The target was a bacterial molybdenum cofactor carrier.

Target sequence: MQPVLKNLVSRIVSGGQTGADRAALDWAIRNDVPHGGWCPRGRKAEDGVLPAKYKLRETESKDYRQRTRQNVIDSDGTLVLNLGALDGGTLKTVSLAEQLGKPHLVLQLDSGISDEDVLHVLAWLRRESISILNVAGPRESKRLGIYSLTNELLDRVAKPAHYQPTEEKIEVGRAGRPPEIGTYTPPVSYQARKRKPSNSSS

Starting nanobody (VHH), numbered sequentially along the chain: EVQLVESGGGLVQPGGSLTLSCAASGFTVSDYIMAWYRQAPGKKRELVAGVVDPENTVYMDSVKGRFTISRDNAKNSVYLQMNSLRAEDTAVYYCAALSPYTINAVYWGQGTLVTVSS

Predicted complex (target, then binder):
Amino acid sequence: MQPVLKNLVSRIVSGGQTGADRAALDWAIRNDVPHGGWCPRGRKAEDGVLPAKYKLRETESKDYRQRTRQNVIDSDGTLVLNLGALDGGTLKTVSLAEQLGKPHLVLQLDSGISDEDVLHVLAWLRRESISILNVAGPRESKRLGIYSLTNELLDRVAKPAHYQPTEEKIEVGRAGRPPEIGTYTPPVSYQARKRKPSNSSS
Amino acid sequence: EVQLVESGGGLVQPGGSLTLSCAASGFTVSDYIMAWYRQAPGKKRELVAGVVDPENTVYMDSVKGRFTISRDNAKNSVYLQMNSLRAEDTAVYYCAALSPYTINAVYWGQGTLVTVSS
Repeated sequence: MQPVLKNLVSRIVSGGQTGADRAALDWAIRNDVPHGGWCPRGRKAEDGVLPAKYKLRETESKDYRQRTRQNVIDSDGTLVLNLGALDGGTLKTVSLAEQLGKPHLVLQLDSGISDEDVLHVLAWLRRESISILNVAGPRESKRLGIYSLTNELLDRVAKPAHYQPTEEKIEVGRAGRPPEIGTYTPPVSYQARKRKPSNSSS
Repeated sequence: EVQLVESGGGLVQPGGSLTLSCAASGFTVSDYIMAWYRQAPGKKRELVAGVVDPENTVYMDSVKGRFTISRDNAKNSVYLQMNSLRAEDTAVYYCAALSPYTINAVYWGQGTLVTVSS
């Protein structure tokens, strides 16, 4: 039975680029979630002109930066899925969200998707009242595998908790370390989730 | 003073059931992401289940369909109903309160032992 995604997000937007952007649009289409967003004039992506099935509006500029800015503005928050160094256009998206005071969350997925990552996204969507979700991340040519990881994350966030998958054992991500009890300061949303605690726990 | 106190652990046969309870004091459970972790001998501590709100829960794959996390705001408590227990579920189970901002655990209980054995 396919889960029904009603109270998490009402629309997914992206810039239509390969990788994370494309995965989010394809996921939305496959799951009957409204999609949209802005793409550059000419509907450009690294793999050519975006097919008409992607209901993206064109910015006035061919510059990817204009459509990135517009997608941050026209959404309730930006989920950034990253592999490797946070740099290039992905870092620019984070910087724009910070400059504009828009909610954002960065997930560092080098070790795969943990259950803590899914909890983090669910809590963030609720806390920030995200209805229109902008999805960002590197293009596929820069970070091979990001398309598949984005798909997997969205599937796991959208599925009801009582859904019964196969019982075959799966290694859970290793983000959770033995805890360090007592000292905690909540950071801004994106960095606290991942990478910094080299193993202090933990 | 903040406390998380687990109870309900014990020895159970394979296929059996247990209910773990976690009573919280010094904070309100609905302000946090409440979770159960477990740690078996020689293994790393792993997330078993977490609850953001009644509609938004997460389970590790090996316990989906067998375990149910729930939260009772009136009693300021969290529960883990464990059914169809297997030998590999043997572990010390910990209740934790996670920050909704960072997902880092802020408070931990002392743990309750669950042993699944013939």

All structures and effects described here were predicted, and none rests on a binding measurement.

## Mutant 1: Gly50→Glu

Gly50, in the binder's CDR2, made only glancing contact with target Leu119. Gly50→Glu was computed to be strongly unfavorable relative to the starting design. No reliable pose was obtained, possibly because a long, charged side chain could not be accommodated beside that leucine.

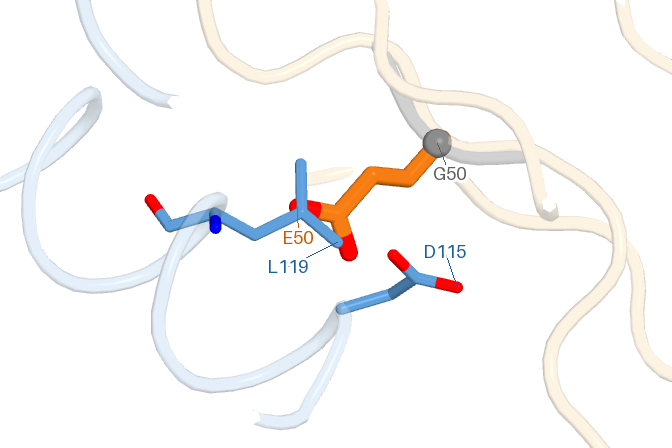
Gly50→Glu near target Asp115 and Leu119, overlaid on the earlier pose, with the old side chain gray, the new one orange and target residues blue. The close-ups each come from a single predicted structure, whose polar contacts are dashed; the discussion ignores those that don't recur across predictions.

## Mutant 2: Ile33→Phe and Thr102→Val

Ile33 in CDR1 lay against target Leu119 and Ala123, while Thr102 in CDR3 grazed target His120. Together, Ile33→Phe and Thr102→Val gave a large predicted loss. The binder could not be placed with confidence. The phenyl ring may have crowded the target helix, but the two effects were not separated.

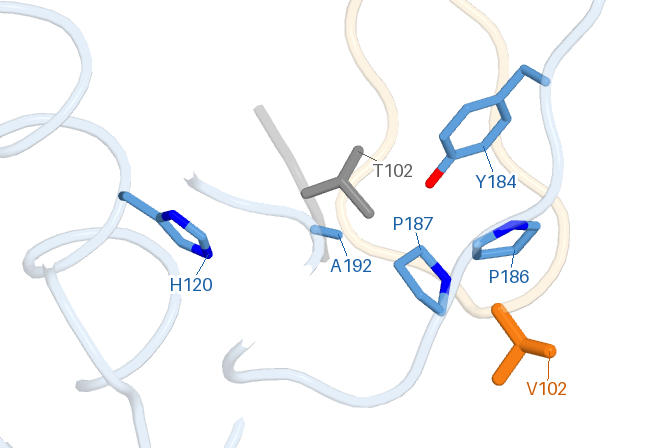
Thr102→Val, overlaid on the earlier pose, with target His120, Tyr184, Pro186, Pro187 and Ala192.

## Mutant 3: Val58→Ile

Val58 in CDR2 nestled against target Asp115, Val118 and Leu119. Although it added only one carbon, Val58→Ile was predicted to destabilize the complex severely. No dependable pose emerged; since the chemistry hardly changed, a tight fit was the likeliest explanation.

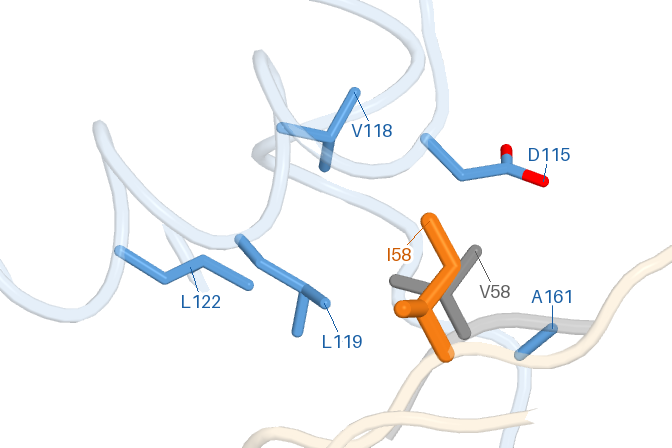
Val58→Ile with target Asp115, Val118, Leu119, Leu122 and Ala161.

## Mutant 4: Glu55→Asp and Thr57→Ile

In CDR2, Glu55 just reached target Asn7, and Thr57 lightly touched target Ala161. Combining Glu55→Asp with Thr57→Ile was computed to be favorable, and this mutant became the running best. The binder adopted a different pose, with Asp55 against target His162. Ile57 formed a backbone-to-backbone hydrogen bond with target Ala161 and contacted Ala161, His162 and Tyr163. Its larger nonpolar surface may have helped hold this target loop alongside CDR2, although this mutant alone could not apportion the credit.

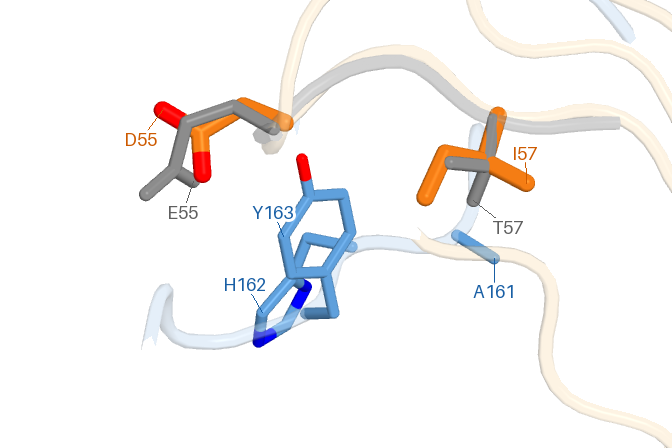
Thr57→Ile and Glu55→Asp with target Ala161, His162 and Tyr163, the earlier binder overlaid on the new pose.

## Mutant 5: Ile57→Thr

Ile57→Thr restored threonine at the position touching target Ala161, His162 and Tyr163, leaving the binder's Asp55 in place. It was expected to hurt greatly. The pose changed, and Thr57 had none of those loop contacts, only brushing target Leu122. Asp55 was thus insufficient without Ile57, whose packing probably supported the backbone hydrogen bond.

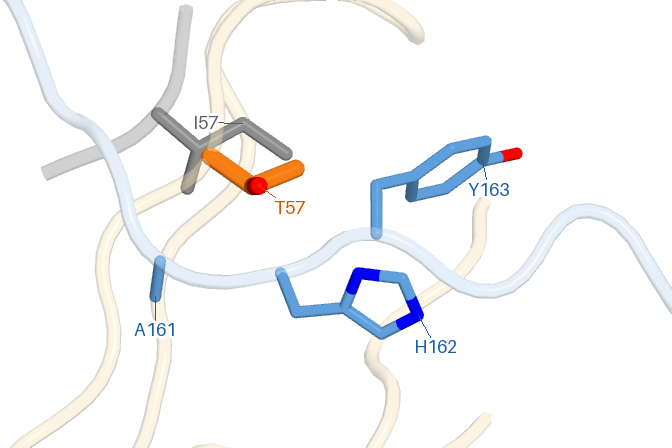
Ile57→Thr with target Ala161, His162 and Tyr163.

## Mutant 6: Val52→Met and Pro54→Val

Within CDR2, Val52 contacted target Ala123, and Pro54 rested on target Tyr163, their backbones joined by a hydrogen bond. Val52→Met with Pro54→Val was computed to be highly unfavorable, and yielded no trustworthy pose. Methionine may have been too long, or losing the rigid proline may have loosened CDR2.

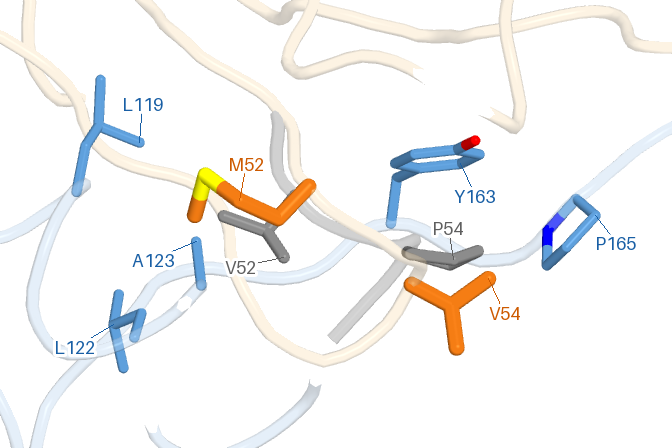
Val52→Met and Pro54→Val, overlaid on the earlier pose, with target Leu119, Leu122, Ala123, Tyr163 and Pro165.

## Mutant 7: Tyr101→Glu

Tyr101 in CDR3 leaned on target Arg127 and made a backbone hydrogen bond to target His120. Tyr101→Glu brought a predicted gain and was carried forward. Glu101 kept both contacts in a shifted pose, so the contacts alone did not explain the gain. A negative charge near the arginine may have contributed, although no salt bridge was modelled.

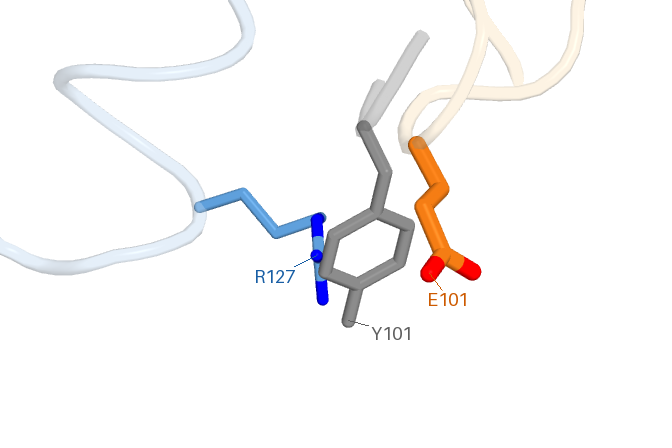
Tyr101→Glu with target Arg127.

## Mutant 8: Val52→Ala

Val52→Ala trimmed the CDR2 side chain that met target Ala123. The mutation was predicted to destabilize the complex markedly, and the binder's placement became uncertain. Removing two methyl groups plausibly left a gap against the target helix.

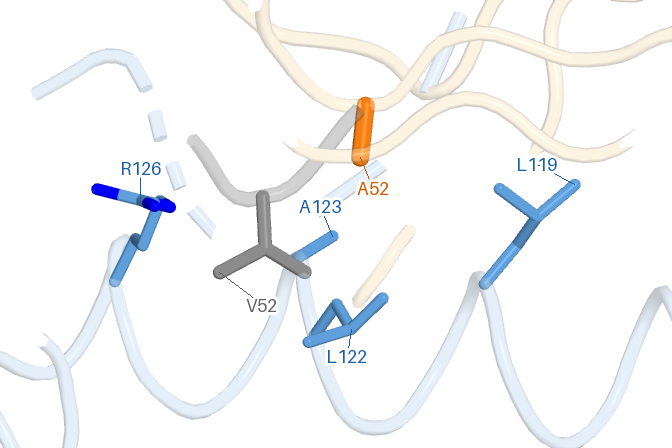
Val52→Ala with target Leu119, Leu122, Ala123 and Arg126.

## Mutant 9: Ile33→Met

Ile33→Met put a longer, unbranched side chain at the CDR1 position touching target Leu119 and Ala123. The predicted loss was large. With no reliable pose to inspect, the cause could only be inferred: methionine, like phenylalanine earlier, may have reached too far for the available space.

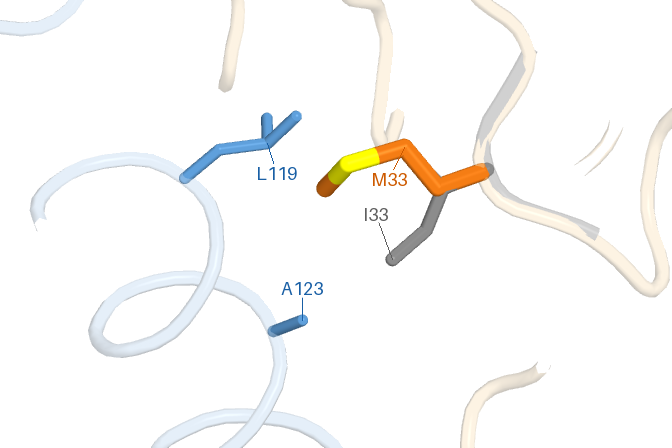
Ile33→Met, overlaid on the earlier pose, with target Leu119 and Ala123.

## Mutant 10: Ile33→Val

Ile33→Val shortened the same side chain facing target Leu119 and Ala123 while preserving its branch. It was expected to help, and joined the running best. The pose shifted, Val33 touched only Leu119, and the binder's Ile103 gained contact with target Glu116. A smaller residue may have let the binder settle better against the helix, consistent with both bulkier substitutions.

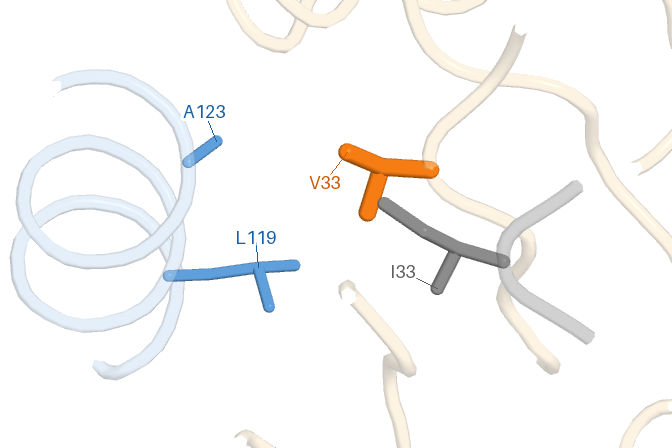
Ile33→Val with target Leu119 and Ala123.

## Mutant 11: Pro54→Glu and Thr102→Asp

Pro54 engaged target Tyr163 through packing and a backbone hydrogen bond, whereas Thr102 only skimmed target His120. Pro54→Glu plus Thr102→Asp was computed to be strongly unfavorable. Glu54 preserved both interactions, and Asp102 reached target Lys194. In the shifted pose, binder residues Val33, Tyr37 and Pro100 gained contacts, but Leu47 lost target Glu116, Val58 lost target Val118, and Glu101 lost its hydrogen bond to target His120. These losses along the helix may have outweighed the additions, though neither mutation could be blamed individually.

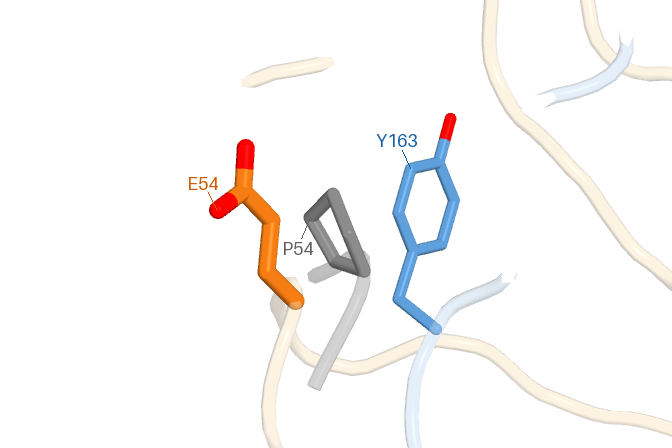
Pro54→Glu with target Tyr163.

## Mutant 12: Asp53→Trp and Glu101→Thr

Asp53 in CDR2 formed a salt bridge with target Arg126, and Glu101 made a backbone hydrogen bond to target His120. Introducing Asp53→Trp and Glu101→Thr was expected to hurt substantially. Thr101 retained the hydrogen bond, but Trp53 scarcely met Arg126. As the pose shifted, the binder's Pro54 lost its hold on target Tyr163, which Asp55 now touched. The missing salt bridge was a likely cause, although removing the charge at position 101 could also have mattered.

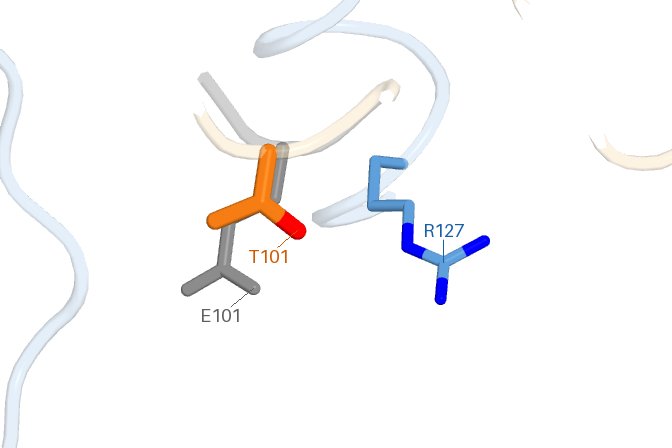
Glu101→Thr with target Arg127, the earlier binder overlaid on the new pose.

## Mutant 13: Thr102→Leu and Ile103→His

In CDR3, Thr102 had marginal contact with target His120, while Ile103 sat against target Glu116, Leu119 and His120. Thr102→Leu with Ile103→His produced a large predicted loss. The binder took a different pose in which neither new residue consistently touched the target. Placing polar histidine at a nonpolar packing position was a plausible cause, but it was not tested alone.

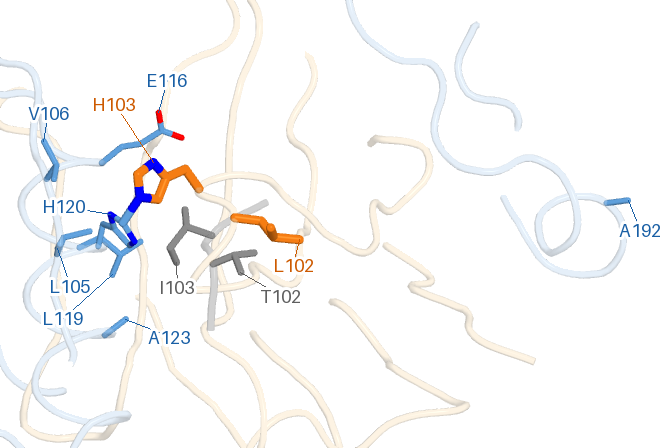
Ile103→His and Thr102→Leu with target residues including Glu116, Leu119, His120 and Ala123.

## Mutant 14: Asp53→Ile

Asp53→Ile removed the binder's salt-bridge partner for target Arg126, with no accompanying mutation. It was predicted to destabilize the complex greatly. Ile53 only grazed the arginine, and the shifted pose lost the packing of Pro54 against target Tyr163 and of framework Tyr79 against target Ile170. Together with the tryptophan mutant, this suggested that the charge pair helped position CDR2.

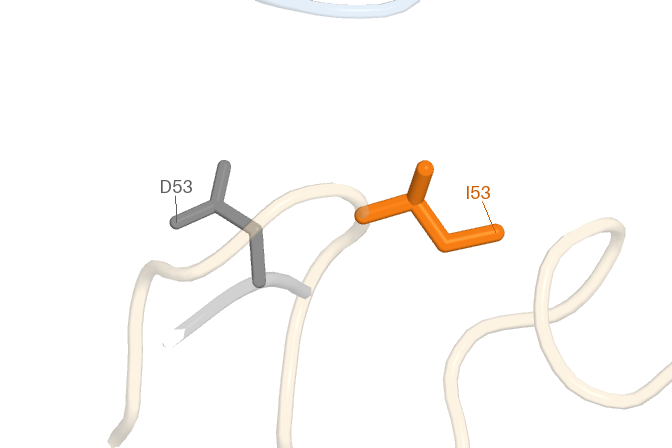
Asp53→Ile, the earlier binder overlaid on the new pose, with no target residue near enough to be drawn.

## Mutant 15: Gly50→Trp and Asp55→His

Both CDR2 residues made only faint contacts, Gly50 with target Leu119 and Asp55 with target Pro160, Ala161 and His162. Gly50→Trp with Asp55→His was computed to be very unfavorable, and no pose could be assigned confidently. As with glutamate, position 50 may have lacked room for a large side chain, though a contribution from His55 could not be excluded.

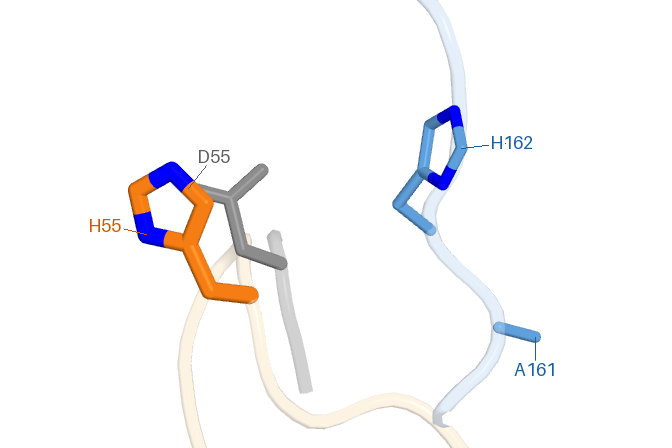
Asp55→His, overlaid on the earlier pose, with target Ala161 and His162.

## The overall best design

Mutant 10 ranked highest. It carried Ile33→Val, Glu55→Asp, Thr57→Ile and Tyr101→Glu, which together gave a large predicted gain over the start and a confidently modelled interface.

Final sequence: EVQLVESGGGLVQPGGSLTLSCAASGFTVSDYVMAWYRQAPGKKRELVAGVVDPDNIVYMDSVKGRFTISRDNAKNSVYLQMNSLRAEDTAVYYCAALSPETINAVYWGQGTLVTVSS

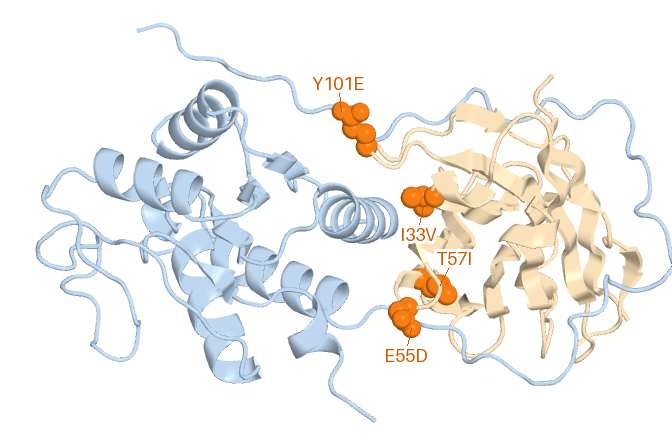
The final complex, with the target pale blue, the binder pale orange and side chains that differ from the start shown as orange spheres.

The predictions favored a binder that covered the target helix from Asp115 to Arg127 with compact, branched nonpolar side chains: valine at binder positions 33, 52 and 58, and isoleucine at 103. They also favored Asp53 paired with target Arg126, and glutamate over tyrosine at 101, a position that made a backbone hydrogen bond to target His120. Along the target loop from Ala161 to Tyr163, the binder's Ile57 and Pro54 supplied both packing and backbone hydrogen bonds, with the clearer evidence for Ile57.

The changes to avoid, by the same predictions, were removing the charge at binder position 53, returning to threonine at 57, shrinking Val52, and lengthening the side chain at 33 or 58. Large residues in place of Gly50 were also disfavored, while replacements of Pro54, Thr102 and Ile103 fared poorly but were seen only in double mutants. Against this helix, nonpolar character appeared to help only when the side chain was also the size to fit.